# Nanobody swaps against a methyltransferase small domain-containing protein

The target is a methyltransferase small domain-containing protein from Alphaproteobacteria.

Target sequence: MMAASTALAPDVPAHTIDAFHRGRFWLVQPRQGHRAGMDAMMLAAAVPSGFSGRLADFGAGAGGAALALLSRCPQARAVLVERSAEMAAFAVATLAHPGNAHLGDRALVLTADVTLAGRARAQAGLADKSFDFVIMNPPFNAAEDRSTPDALRRQAHVTEDGLFERWIRSAAAVVKPRGGLAVIARPEQLVAILDAVEGRFGDAEMLCVHPRPEAAAIRIVVRAVLGARGKLSIRPPLILHGPSGNQPTERTEMISNGLASLFGD

Starting nanobody, numbered sequentially along its chain: EVQLVESGGGLVQPGGSLRLSCAASGFTISKYHHSWVRQAPGKGLEWIGRIYQAGTTKYNPSLQSLVTISRDNSKNTLYLQMNSLRAEDTATYYCARVDPTDLDAFDYWGQGTTVTVSS

The two are predicted to dock like this:
Amino acid sequence: MMAASTALAPDVPAHTIDAFHRGRFWLVQPRQGHRAGMDAMMLAAAVPSGFSGRLADFGAGAGGAALALLSRCPQARAVLVERSAEMAAFAVATLAHPGNAHLGDRALVLTADVTLAGRARAQAGLADKSFDFVIMNPPFNAAEDRSTPDALRRQAHVTEDGLFERWIRSAAAVVKPRGGLAVIARPEQLVAILDAVEGRFGDAEMLCVHPRPEAAAIRIVVRAVLGARGKLSIRPPLILHGPSGNQPTERTEMISNGLASLFGD
Amino acid sequence: EVQLVESGGGLVQPGGSLRLSCAASGFTISKYHHSWVRQAPGKGLEWIGRIYQAGTTKYNPSLQSLVTISRDNSKNTLYLQMNSLRAEDTATYYCARVDPTDLDAFDYWGQGTTVTVSS
Repeated sequence: MMAASTALAPDVPAHTIDAFHRGRFWLVQPRQGHRAGMDAMMLAAAVPSGFSGRLADFGAGAGGAALALLSRCPQARAVLVERSAEMAAFAVATLAHPGNAHLGDRALVLTADVTLAGRARAQAGLADKSFDFVIMNPPFNAAEDRSTPDALRRQAHVTEDGLFERWIRSAAAVVKPRGGLAVIARPEQLVAILDAVEGRFGDAEMLCVHPRPEAAAIRIVVRAVLGARGKLSIRPPLILHGPSGNQPTERTEMISNGLASLFGD
Repeated sequence: EVQLVESGGGLVQPGGSLRLSCAASGFTISKYHHSWVRQAPGKGLEWIGRIYQAGTTKYNPSLQSLVTISRDNSKNTLYLQMNSLRAEDTATYYCARVDPTDLDAFDYWGQGTTVTVSS
């Protein structure tokens, strides 16, 4: 019976509205360019179950990973950090969608460059020691295909030299002591990620994601704790599908739908 | 510097209506969530409602039928419309910006504007 404010019509260009977590949340996404999918669901699942703190999503895009986290962790709060004003508009539209009414009051979109340092970063809204966790899916597409016509796609997919160093440095500045970090990337990025983590985060855990049991990994997820001193561990892999066919494994289905955490905690 | 300045308070008769304004400077209001909060004499703070970055609103259920929060981005101003006012609505009314790094807290408050409902 209660009158509720209707969600504003999306004020974004060509888009789709897509269901996630079996309809428990929805994304307003660009029709072309960076779109949330498997990576966002796995990144969100790297955060432990029962997480109740404040989280920053670096490079949030339309909000896929952040909303997947909020859907699984009802006590959590999220700041969606996105430097592209165009992509940030999709994230704002996502938070306004009526299917997300139970999530939108726990999130805010911050248009900011996560690579800023010191006073400039704080003035952009990313205060030191203000978050319990940072998650990130930095753009890691090779820059050699400059013919891509969509500016949003280029922004989301071009990998810069030193990208993981700059992003992980900023994460180390904005998380509280003992705060968490999770990064999803391609396997060839592992060395860059571990180099950036060294001296900042410890108790690092990594996990490989394989499309099939006998196929090479297509993604890695690294999770770590600020100021911890423990060694790297390599955790059991996530296998997306069985040996043949396209049916997801039960674990993939649970993780993709916010019913389990990636690292089992 | 970030400022929020409330205005539009004053004396109003029971059953009357009043619109309060909150003018923002030093930042763009559409980039943040904002709340209206009031404090009756001798009482604690009472949350009225919140307007979110995207323009959606939520209200204290006990006040929902009596209040409407809106904003005008071109004037960088928030509004609180109050209807069917009663003596118990006498209070100082504040607008506050939600802290972007702690969505359960406010980082800037206005000085408040006083509404007195009296015959």

Every statement about binding comes from a predicted interface, so structures and outcomes alike are computed rather than measured.

## H34L, Y52L, Q53N and D102N

Together, H34L, Y52L, Q53N and D102N are predicted to weaken binding greatly relative to the start. Beforehand, CDR2's Y52 lies against target D105, Q53 hydrogen-bonds to the backbone of target V109, and CDR3's D102 pairs with target R54. H34 makes no steady contact. The mutant cannot be placed reliably, so no single swap takes the blame.

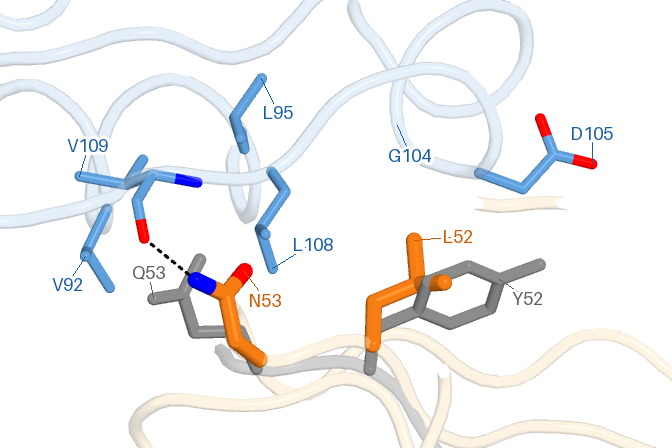
Q53N and Y52L near target V92, D105 and V109, with old side chains gray, new ones orange and target residues blue. The close-ups each come from a single predicted structure, whose polar contacts are dashed; the discussion ignores those that don't recur across predictions.

## T101V

T101V, in CDR3, is predicted to strengthen binding and gives the best design so far. Valine keeps threonine's contacts with target loop residues S130 and F131, though a backbone hydrogen bond to target R54 disappears. Replacing a hydroxyl with a methyl probably suits the nonpolar ring of F131.

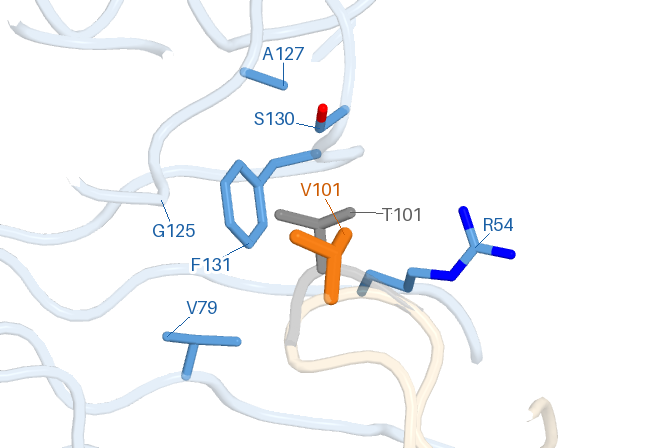
T101V beside target R54, S130 and F131.

## Y52N, T56L and D104E

The Y52N, T56L and D104E mutant is predicted to bind more weakly than the T101V design. Asparagine loses tyrosine's hydrogen bond and packing with target D105, while position 56 shifts from target A7 to A96. E104 keeps the salt bridge to target R77. Binder R50 gains a bridge to D105, but binder Q53 loses contact with target L108. The lost packing may outweigh the gains.

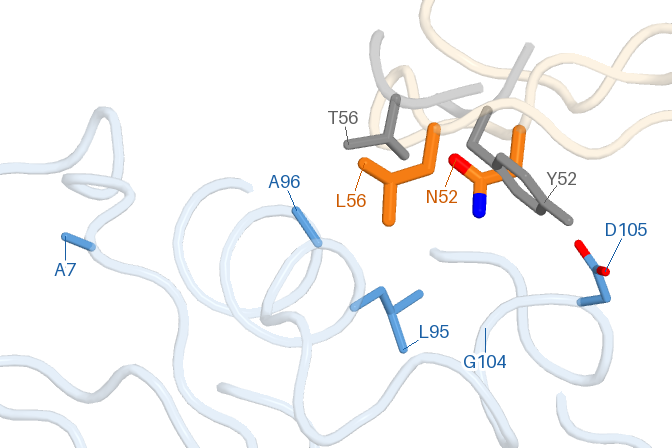
T56L and Y52N with target A7, A96 and D105.

## K31D

In CDR1, K31D is predicted to impair binding and is dropped. Both side chains only graze target L108 and V109, so the contacts do not explain the cost of reversing this charge.

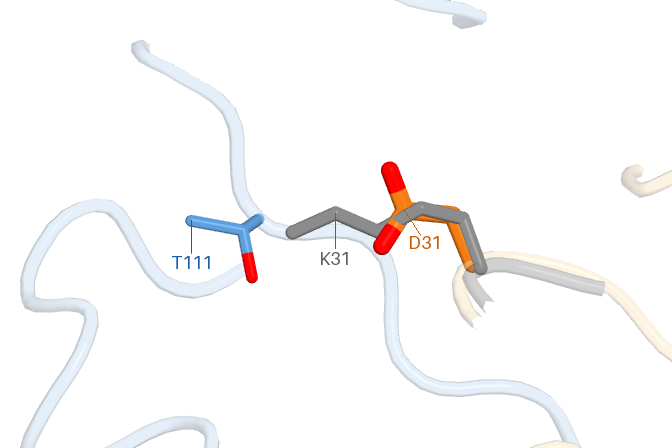
K31D near target T111.

## R50E, Q53F and L103H

With R50E, Q53F and L103H, the nanobody is far less likely to bind, by the model. No dependable pose emerges. Binder L103 normally rests on target R106, A107 and L108, where a more polar histidine may fit poorly. The other swaps put an acid near target D105 and remove the amide at position 53, either of which could contribute.

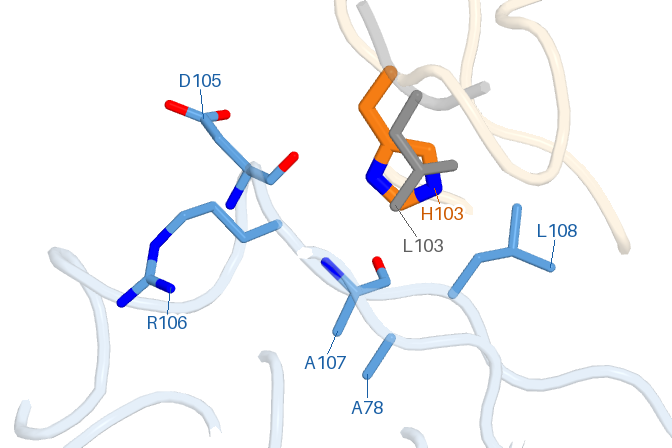
L103H, overlaid on the earlier design's pose, with target R106, A107 and L108.

## H33G, R50K, Q53E and D104Q

Combining H33G, R50K, Q53E and D104Q is predicted to impair binding severely. With no trustworthy pose, only the old contacts offer clues. Glycine cannot supply H33's hydrogen bond to the backbone of target A107, glutamate lacks Q53's hydrogen-bond donor, and neutral glutamine cannot form D104's salt bridge with target R77.

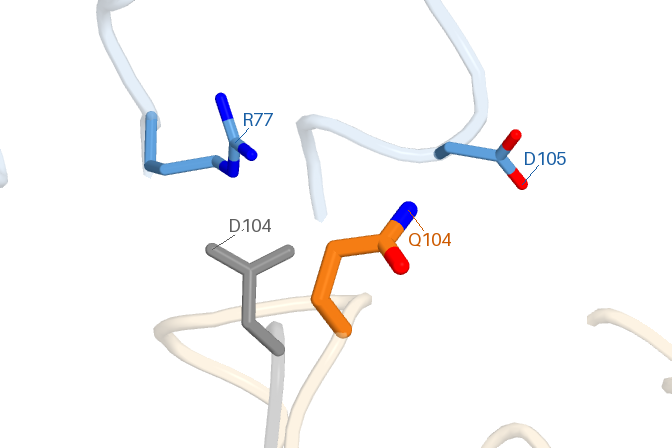
D104Q, overlaid on the earlier design's pose, with target R77 and D105.

## H33L

H33L is predicted to weaken binding, leaving T101V as the best design so far. Leucine still meets target L108 but loses the hydrogen bond to the A107 backbone, and binder Q53 also comes off L108. Nonpolar contact alone seems insufficient where CDR1 meets this target strand.

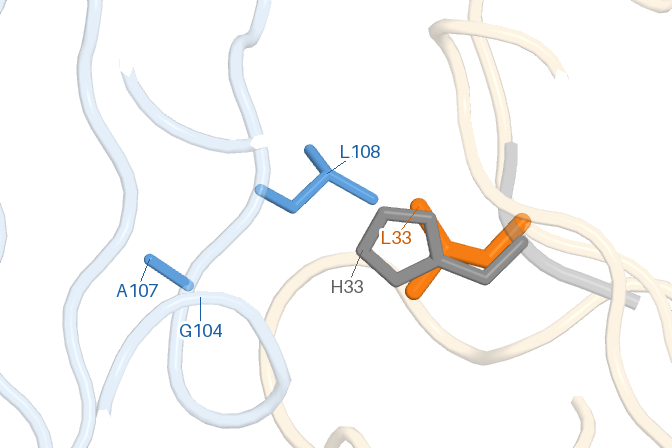
H33L beside target G104, A107 and L108.

## R50K, Y52K, K58R and P100F

The mutant carrying R50K, Y52K, K58R and P100F is predicted to bind much more weakly. Before the swaps, binder Y52 hydrogen-bonds to target D105, K58 forms a salt bridge with it, and P100 touches target L108. Extra positive charge near D105 does not secure a convincing pose. Phenylalanine may be too bulky at position 100, but its effect is not isolated.

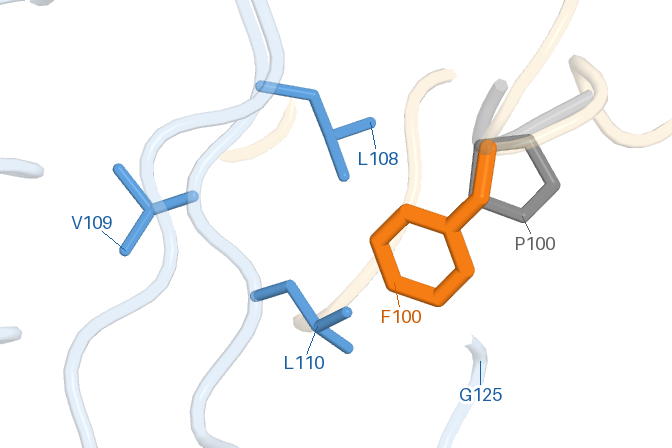
P100F with target L108, V109 and L110.

## I29V, P100I and D102N

The combination of I29V, P100I and D102N is predicted to improve binding, and all three carry forward. Isoleucine reaches target V79 as well as L108, plausibly covering more of the nonpolar strand surface. N102 trades the salt bridge with target R54 for a hydrogen bond, while position 29 still has no steady contact. Binder R50 also gains a bridge to target D105, and Y52 reaches target G104, so the credit cannot be assigned to one swap.

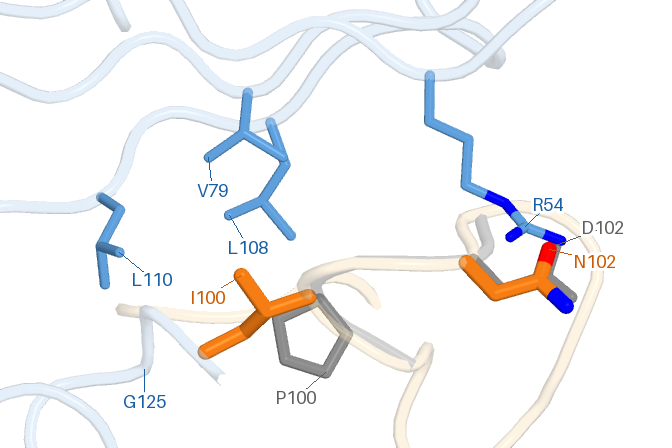
P100I and D102N with target R54, V79 and L108.

## Y32F, A54L and I100L

Against this new best, Y32F, A54L and I100L are predicted to weaken binding sharply. The mutant's position is uncertain. Binder Y32 previously only brushes target L108, as A54 does target helix residues V92 and A96. Leucine might crowd that helix, or its different branching at position 100 might spoil the fit against target V79 and L108.

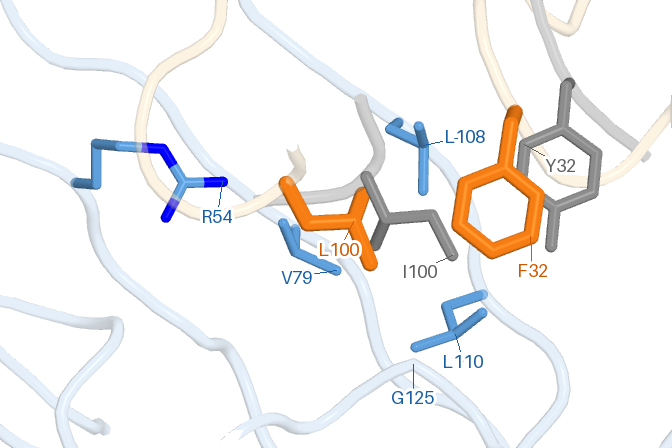
I100L and Y32F near target V79, L108 and L110.

## Y52H, Q53G, A54L and L103V

By the model, Y52H, Q53G, A54L and L103V make binding much less likely. No clear pose results. Glycine removes the side chain that meets target L108 and V109, and valine has less reach toward target R106 through L108. Both losses may matter, though the swaps at 52 and 54 cannot be excluded.

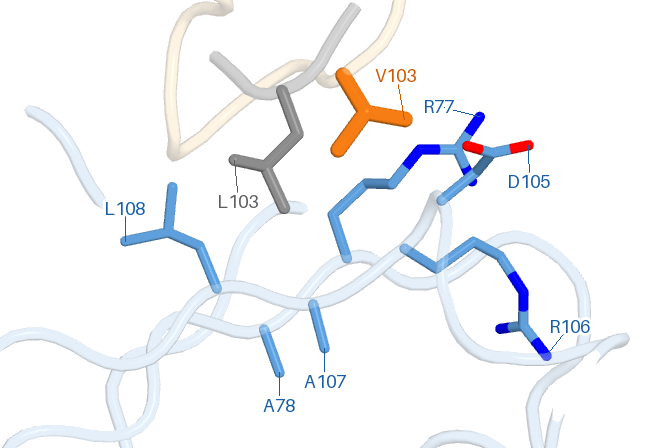
L103V, overlaid on the earlier design's pose, with target R106, A107 and L108.

## Y52N, D99A, V101T and L103P

Swapping in Y52N, D99A, V101T and L103P is predicted to impair binding greatly. The new contacts cannot be determined. V101T undoes an earlier gain, Y52N shortens a partner of target D105, and proline may distort CDR3 where L103 meets the target. D99 has no steady contact to lose.

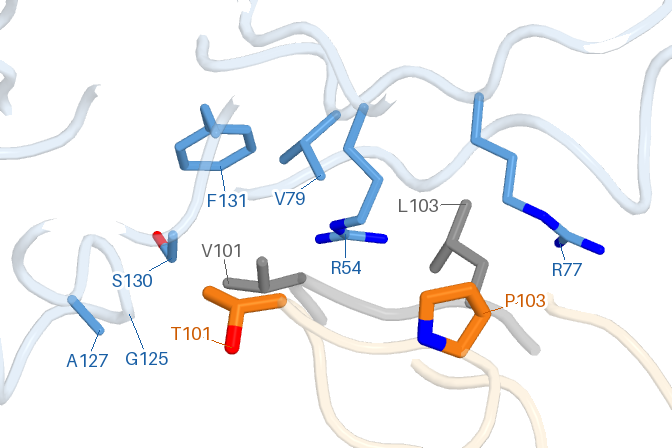
L103P and V101T with target R77, S130 and F131.

## K31V, Q53Y, V101Y and D104Y

The K31V, Q53Y, V101Y and D104Y mutant is predicted to bind far more weakly. It finds no reliable placement. Large rings replace the binder's partners for target V109, F131 and R77, so crowding and the loss of a charge pair are plausible causes.

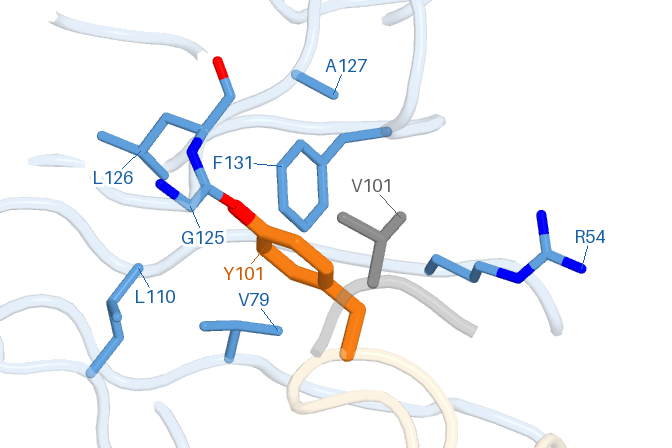
V101Y, overlaid on the earlier design's pose, with target V79, L110 and F131.

## K31D, H34M, Y52L and D99A

With K31D, H34M, Y52L and D99A, the nanobody is predicted to bind more tightly and becomes the best design so far. L52 stays against target G104 and D105 without tyrosine's hydrogen bond. Binder R50 loses its bridge to D105, but K58 now packs against that residue and hydrogen-bonds to the backbone of target A101, while binder A54 settles onto target A96.

D31 remains marginal, and positions 34 and 99 make no steady contact. A better seating of CDR2 may explain the gain. K31D is unfavorable alone in an earlier background, so its presence here does not show that it helps.

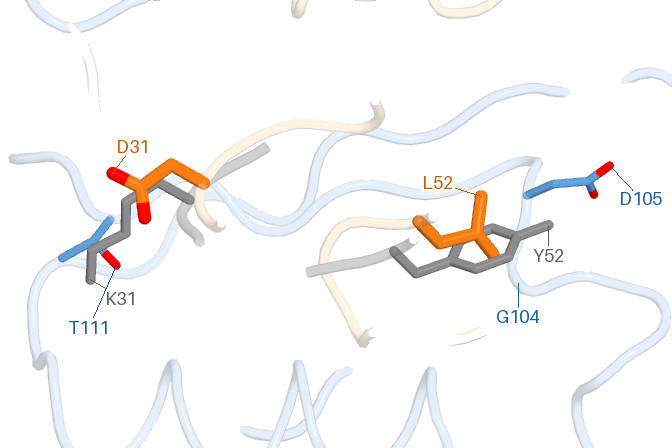
Y52L and K31D with target G104, D105 and T111.

## D31G, Y32L, Q53Y and V101I

Adding D31G, Y32L, Q53Y and V101I is predicted to weaken binding greatly, and none is kept. The mutant lacks a credible pose. Since binder D31 and Y32 only skim the target, suspicion falls on losing Q53's bond to target V109 or crowding target S130 and F131, though a change in CDR1 shape is also possible.

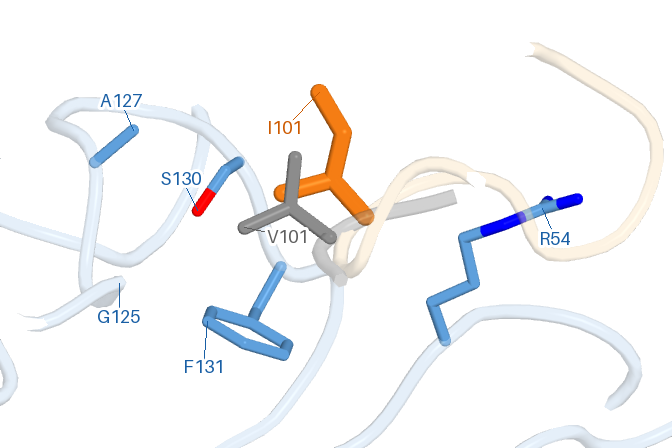
V101I beside target R54, S130 and F131.

## The final design and what the target wants

The best design overall carries I29V, K31D, H34M, Y52L, D99A, P100I, T101V and D102N. It is predicted to bind far more tightly than the start, with a confidently modelled interface.

Final sequence: EVQLVESGGGLVQPGGSLRLSCAASGFTVSDYHMSWVRQAPGKGLEWIGRILQAGTTKYNPSLQSLVTISRDNSKNTLYLQMNSLRAEDTATYYCARVAIVNLDAFDYWGQGTTVTVSS

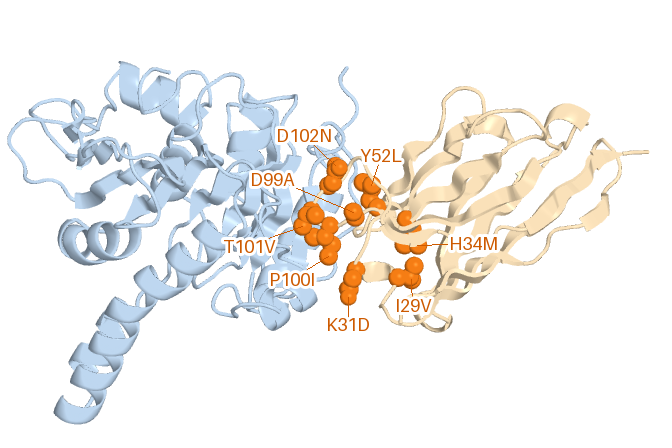
The final complex, with the target pale blue, the binder pale orange and side chains that differ from the start as orange spheres.

The predictions favor hydrogen bonds to the target's strand backbone, from binder H33 to A107 and from binder Q53 to V109. Beside these, they favor modest aliphatic side chains in CDR3: I100 on target V79, L108 and L110, V101 on target S130 and F131, and L103 along target R106 through L108.

Complementary charges flank this patch, with binder K58 meeting target D105 and binder D104 meeting target R77. Neutral asparagine suffices opposite target R54. In CDR2, leucine can serve at 52 without a hydrogen bond, and a small alanine at 54 fits the target helix.

The predictions argue against giving up H33's hydrogen bond or returning position 101 to threonine. Every mutant that replaces Q53 or L103, enlarges A54, or puts an aromatic ring at 100 or 101 is also predicted to bind far more weakly, although those warnings rest on combined swaps.